A phenylalanine juts from a helix near the N-terminus of our target, signal peptidase I from Paenibacillaceae. Our 83-residue minibinder lays its helices against that helix and pairs its C-terminal strand with the target's strands. Every structure and effect here comes from computation, with nothing measured.

Target: MKQKNDAPLFIFVEQIIHKKGWIEIPAHGSSMYPLIREGNICRFHQVQHKKIRKGDVILFHSSSGELIAHRLHTFVQQQDKELYLCKGDSNLGMDEPISFKQILGVLYSIRKTRKDILMTDLRIALWSKAMVTLPFLSRGVNRYLSRKKAQATRGTAI

Starting binder: MRRRRRRRSRNEETFEVKKEMLKEALANKGSKSDLKLALSAYASYLFDSGLSEEEKERRKKILAEFFSEENIKVLTRAVGVKV

Each design edits the parent sequence, the best so far.

## Design 1

Q: Can we order L63W+I72V+T76D+R77M without worrying about losing binding?

A: No, predicted binding drops sharply. In the parent's helix 4, Ile72 rests on target Ile16 and Lys20, while Thr76 touches target Ile23 and hydrogen-bonds to the Glu24 backbone. Binder Leu63 and Arg77 make little contact. The variant has no reliable pose, so we cannot assign blame.

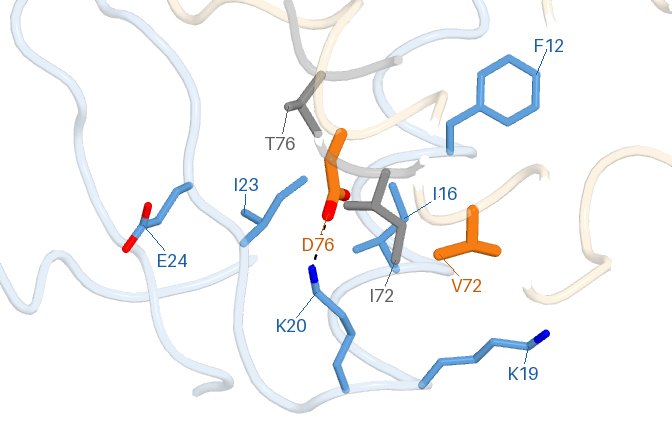
T76D and I72V near target Ile16, Lys20, Ile23 and Glu24, with old side chains gray, new ones orange and target residues blue. Throughout, dashed lines are the polar contacts of just the one model drawn; the text goes by what most predictions agree on, which may be fewer bonds.

## Design 2

Q: Does F47Y+F67W+E69H+R77G make this a weaker binder?

A: Not weaker, just equivalent in the prediction. Binder Tyr47 keeps target Ile11 but loses Pro8. In the binder's loop, Trp67 gives up target Lys19 and hydrogen-bonds to Gln15. His69 forfeits the salt bridge to target Lys20, and Gly77 stays peripheral. Gains may offset losses.

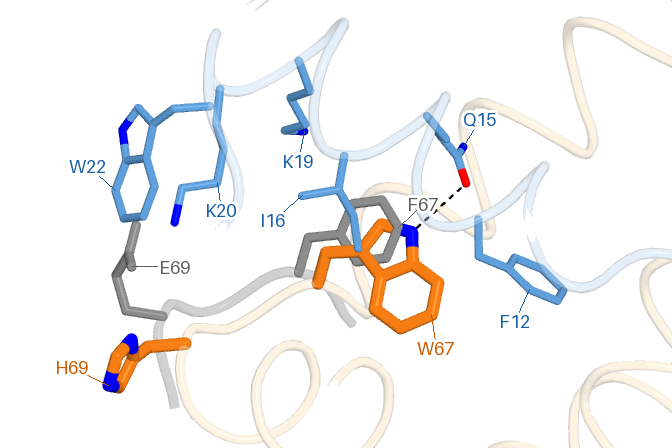
F67W and E69H near target Phe12, Gln15, Lys19 and Lys20.

## Design 3

Q: Does S40E+L46F+K60E+A64G improve or worsen binding?

A: Neither; it computes as neutral. In helix 2, Glu40 reaches target Leu9 while Phe46 leaves Ile11. In helix 3, Glu60 loses target Gln15, and Gly64, like alanine, only grazes Lys19.

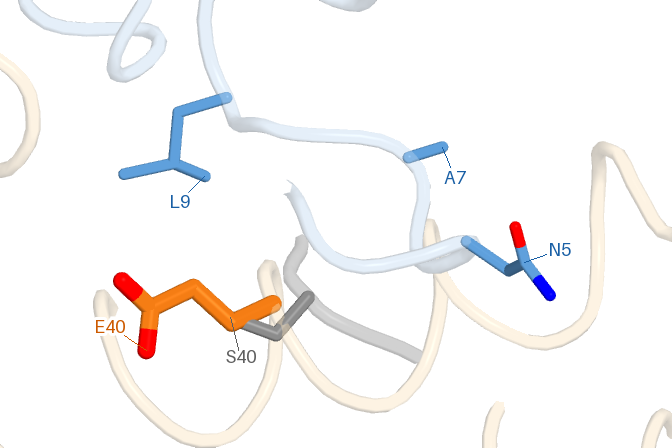
S40E beside target Asn5, Ala7 and Leu9.

## Design 4

Q: Is Y42L+K82R a neutral change for binding?

A: Yes, it is predicted to be neutral. Leu42 in helix 2 settles against target Phe12, which tyrosine only brushed. On the binder's strand, Arg82 adds packing on target Glu66 and Ile68 and keeps the backbone pairing and Glu66 salt bridge. Either positive side chain seems to serve.

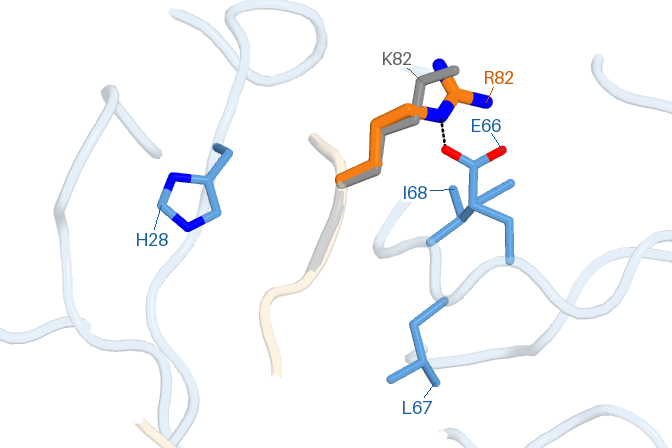
K82R beside target Glu66, Leu67 and Ile68.

## Design 5

Q: With F67L in the binder, is the complex more or less stable?

A: About equally stable, as modelled. The smaller loop residue stops packing on target Phe12, Gln15 and Lys19, keeping Ile16 and a backbone hydrogen bond to Lys19. The ring appears dispensable.

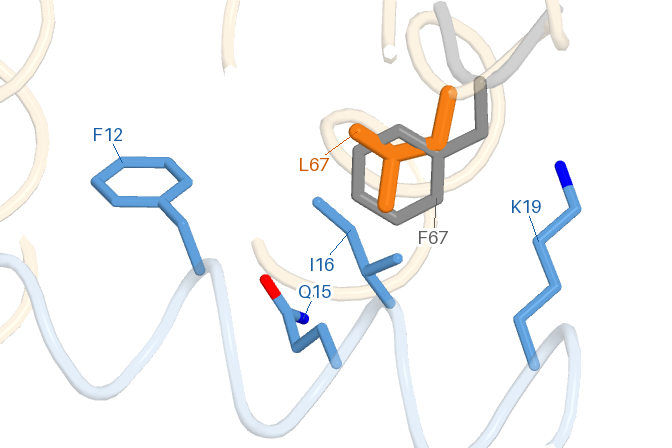
F67L near target Phe12, Gln15, Ile16 and Lys19.

## Design 6

Q: Would A43V+L75F hurt how this binder sticks?

A: No, we expect no real effect. Val43 in helix 2 keeps target Pro8 and adds Ile11. Phe75 in helix 4 lies on target Phe12, as leucine did. The extra bulk is tolerated without evident benefit.

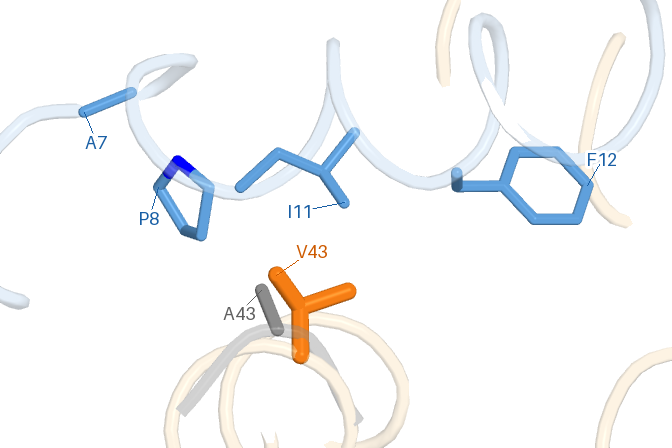
A43V near target Pro8, Ile11 and Phe12.

## Design 7

Q: Can we order V81L without risking binding?

A: Yes, predicted binding holds steady. This strand residue fills a hydrophobic pocket including target Ile25, Phe44 and Leu67. Leucine trades target Leu59 for Cys42 and loses the backbone bond to Pro26, but keeps the one to His28. The pocket seems to accept either aliphatic shape.

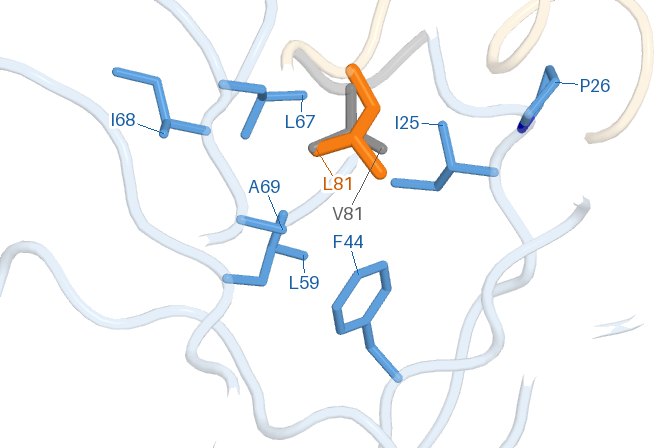
V81L among target Ile25, Phe44, Leu59 and Leu67.

## Design 8

Q: Does F47E+K60L weaken the binder?

A: No, it is predicted to be stronger. Glu47 in helix 2 abandons target Pro8 and Ile11. In helix 3, Lys60 touched only target Gln15, whereas Leu60 also covers Ile11 and Phe12. Leucine plausibly suits that greasy face, though neither edit is tested alone. Both enter the parent sequence.

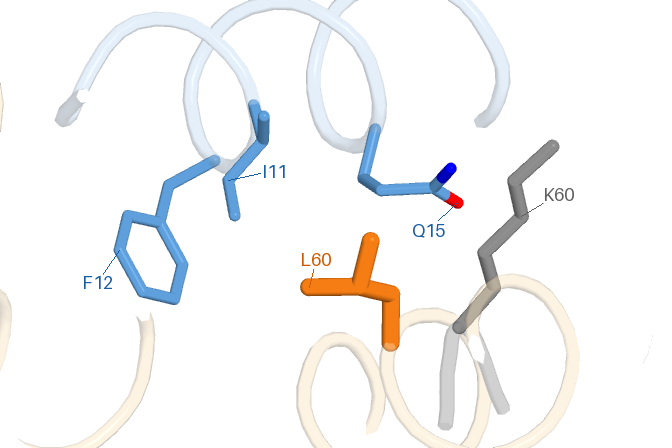
K60L beside target Ile11, Phe12 and Gln15, with the old binder overlaid on the new pose.

## Design 9

Q: Does K36N+S40W+T76L+V83Y improve or worsen binding?

A: It greatly worsens predicted binding. The parent's Lys36 and Ser40 sit by target Leu9, and Thr76 by target Ile23 through Ile25. Its terminal Val83 nestles against target Ala27, Met32 and Ile36 amid backbone hydrogen bonds. Three edits add bulk, so crowding is possible, but without a trustworthy pose we cannot tell.

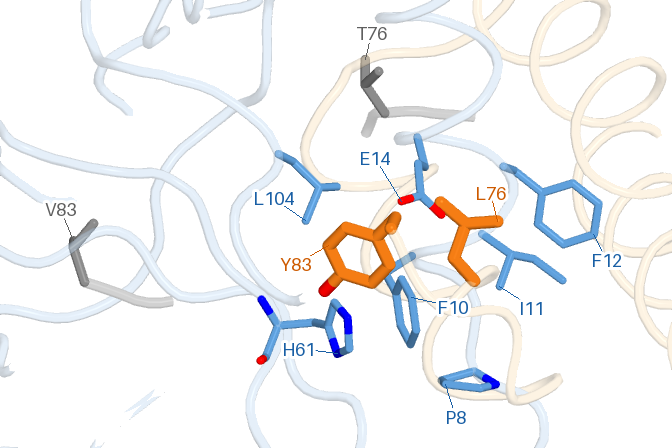
V83Y and T76L overlaid on the parent's pose, with target Pro8, Phe10, Ile11 and Phe12 among the residues drawn.

## Design 10

Q: Is T76Y+R77M neutral for binding?

A: No, it is predicted to be highly detrimental. In helix 4, Tyr76 touches target Glu24 and Pro26 but loses Ile23, Ile25 and the backbone hydrogen bond. Met77 finds no lasting partner, and binder Leu75 leaves target Phe12. The ring may displace the helix, although R77M could contribute.

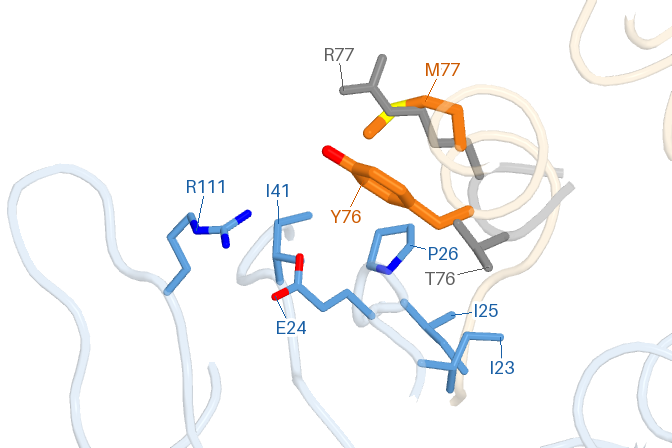
T76Y and R77M near target Ile23 through Pro26.

## Design 11

Q: Does L39F+E65D leave the complex more or less stable?

A: Less stable, by prediction. Phe39 in helix 2 keeps target Phe12 and adds Leu9. Asp65 in helix 3 forms a salt bridge with target Lys19, which glutamate scarcely reached. These gains do not explain the decline.

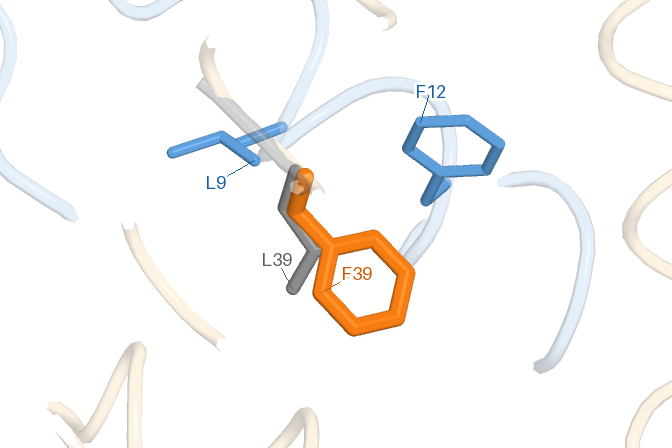
L39F beside target Leu9 and Phe12.

## Design 12

Q: Would A43I hurt how the binder sticks?

A: Yes, it is predicted to hurt. Alanine in helix 2 touches target Ala7 and Phe12; isoleucine spreads over Pro8, Leu9, Ile11 and Phe12. Meanwhile, binder Tyr42 and Leu60 lose target Phe12. Valine was tolerated in design 6, so isoleucine may be just large enough to disturb its neighbours.

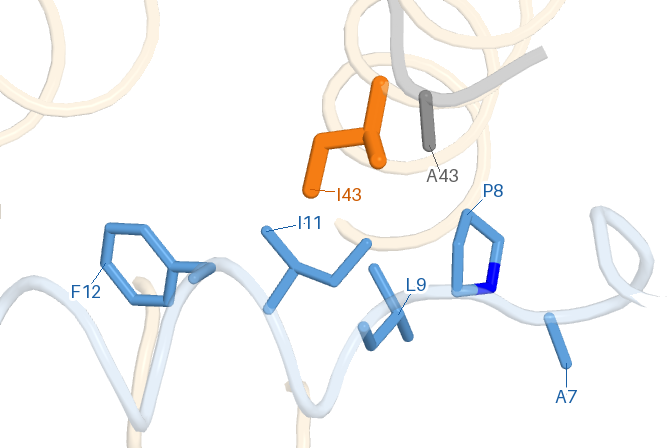
A43I among target Pro8, Leu9, Ile11 and Phe12.

## Design 13

Q: Can we order T76A without fear of losing binding?

A: Yes, predicted binding improves. Alanine keeps only target Ile25, shedding Ile23, Glu24 and the hydrogen bond to the Glu24 backbone. Perhaps a methyl group lets helix 4 sit more comfortably against the target's strand. T76A joins the parent sequence.

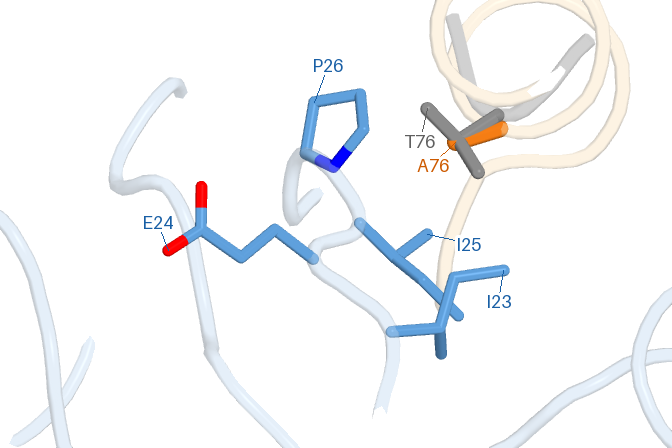
T76A beside target Ile23 through Pro26.

## Design 14

Q: Does L60Y+A76G make a weaker binder?

A: Yes, a much weaker one in the model. Tyr60 keeps target Ile11 and Phe12 but loses Gln15. Gly76 hardly reaches target Ile25, and binder Glu69 loses its salt bridge to target Lys20. Glycine removes packing and can loosen a helix, but either edit may be responsible.

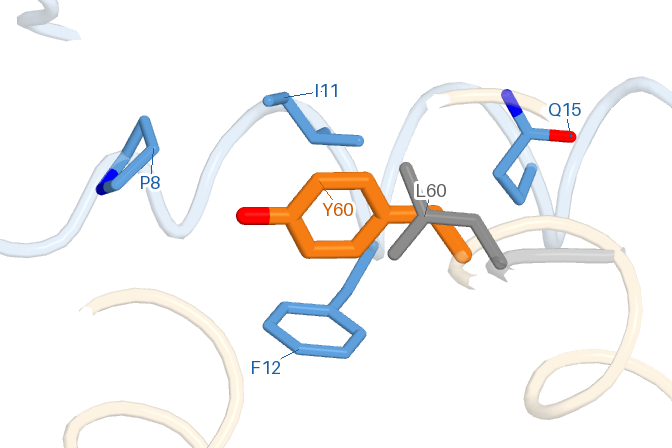
L60Y near target Ile11, Phe12 and Gln15.

## Design 15

Q: Does A64W+V79I improve or worsen binding?

A: It improves predicted binding. In helix 3, alanine merely touched target Gln15; Trp64 hydrogen-bonds to it and lies against target His18 and Lys19. In helix 4, Ile79 keeps target Leu9 and Val13 and exchanges Leu67 for Phe12. The parent sequence takes both edits.

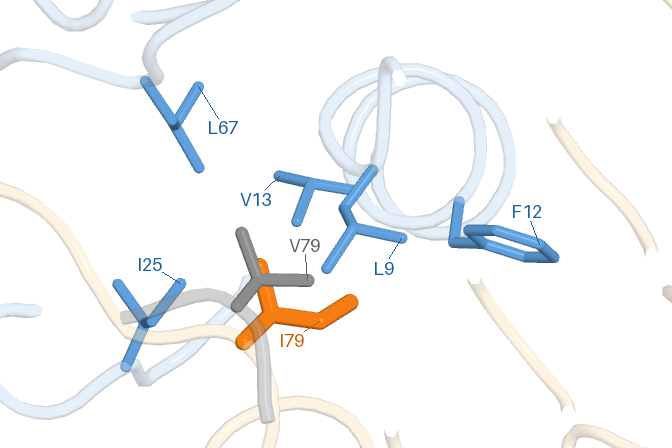
V79I among target Leu9, Phe12, Val13 and Leu67.

## Design 16

Q: Is W64A neutral for binding?

A: No, it computes as detrimental. Alanine makes a backbone hydrogen bond to target Lys19 but loses the Gln15 bond and the packing on His18 and Lys19. This reversion isolates Trp64, whose broad ring and hydrogen-bond donor probably suit this partly polar patch.

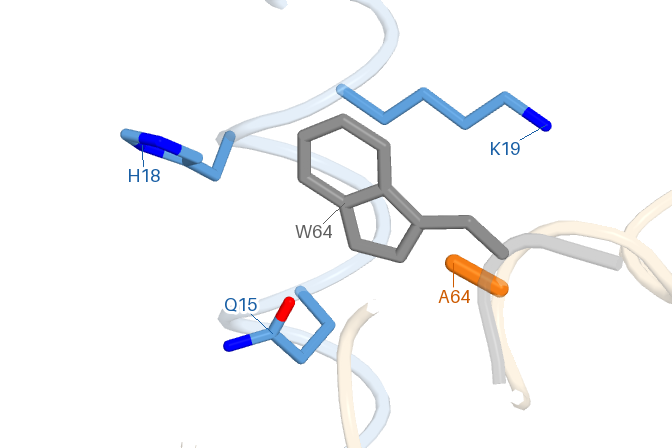
W64A near target Gln15, His18 and Lys19.

## Design 17

Q: With K36R+S40V+S44R+F67L, is the complex more or less stable?

A: More stable, as predicted. Three helix 2 positions that barely met the target now engage it: Arg36 against Leu9, Val40 against Ala7 and Leu9, and Arg44 against Asn5 and Ala7. Arg44 also hydrogen-bonds to the backbone of target Lys4 and Asn5. Binder Leu67 largely withdraws, while Trp64 gains packing on target Gln15 and Ile16. Gripping the target's N-terminal loop may explain the gain, though the edits are not separated here. All four are kept.

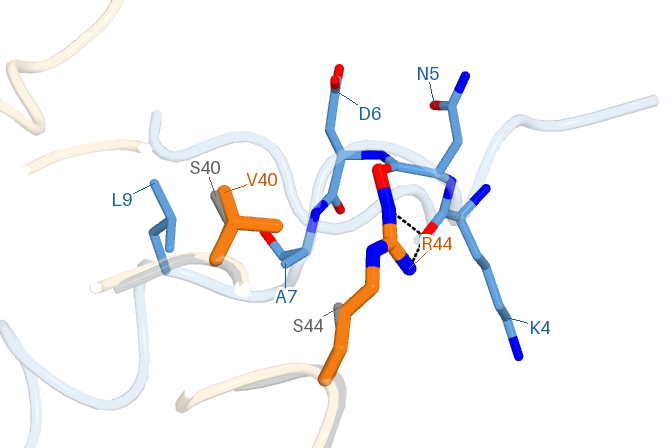
S44R and S40V beside target Lys4, Asn5, Ala7 and Leu9.

## What this target wants

Design 17 is the best overall, with a confidently modelled interface and predicted binding far above the start. It carries K36R+S40V+S44R+F47E+K60L+A64W+F67L+A76 in place of threonine, that is, T76A, together with V79I.

Final binder: MRRRRRRRSRNEETFEVKKEMLKEALANKGSKSDLRLALVAYARYLEDSGLSEEEKERRLKILWEFLSEENIKVLARAIGVKV

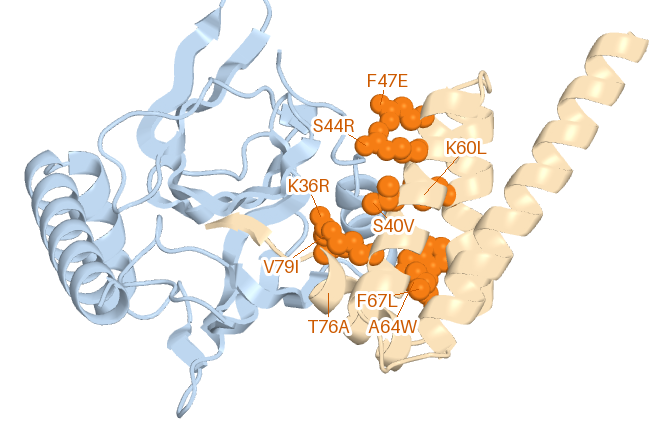
The final complex, with the target pale blue, the binder pale orange and changed side chains as orange spheres.

The predictions favor a hydrophobic collar around target Phe12, including binder Leu39, Leu60, Leu75 and Ile79. They favor alanine at binder position 76, facing target Ile25, and tryptophan at 64, beside target Gln15 and Lys19. These two have the clearest single-edit support. Arg36, Val40 and Arg44, reaching toward the target's N-terminus, are supported only as a group with F67L.

The modelled strand pairing rests on valine or leucine at binder position 81, a positive residue at 82 facing target Glu66, and Val83. Binder position 67 needs no aromatic ring.

The predictions discourage isoleucine at 43 and the L39F+E65D pair. Every design with aspartate, leucine, tyrosine or glycine at 76 fares far worse, though always alongside other edits. Fit appears to matter more to this target than added contact.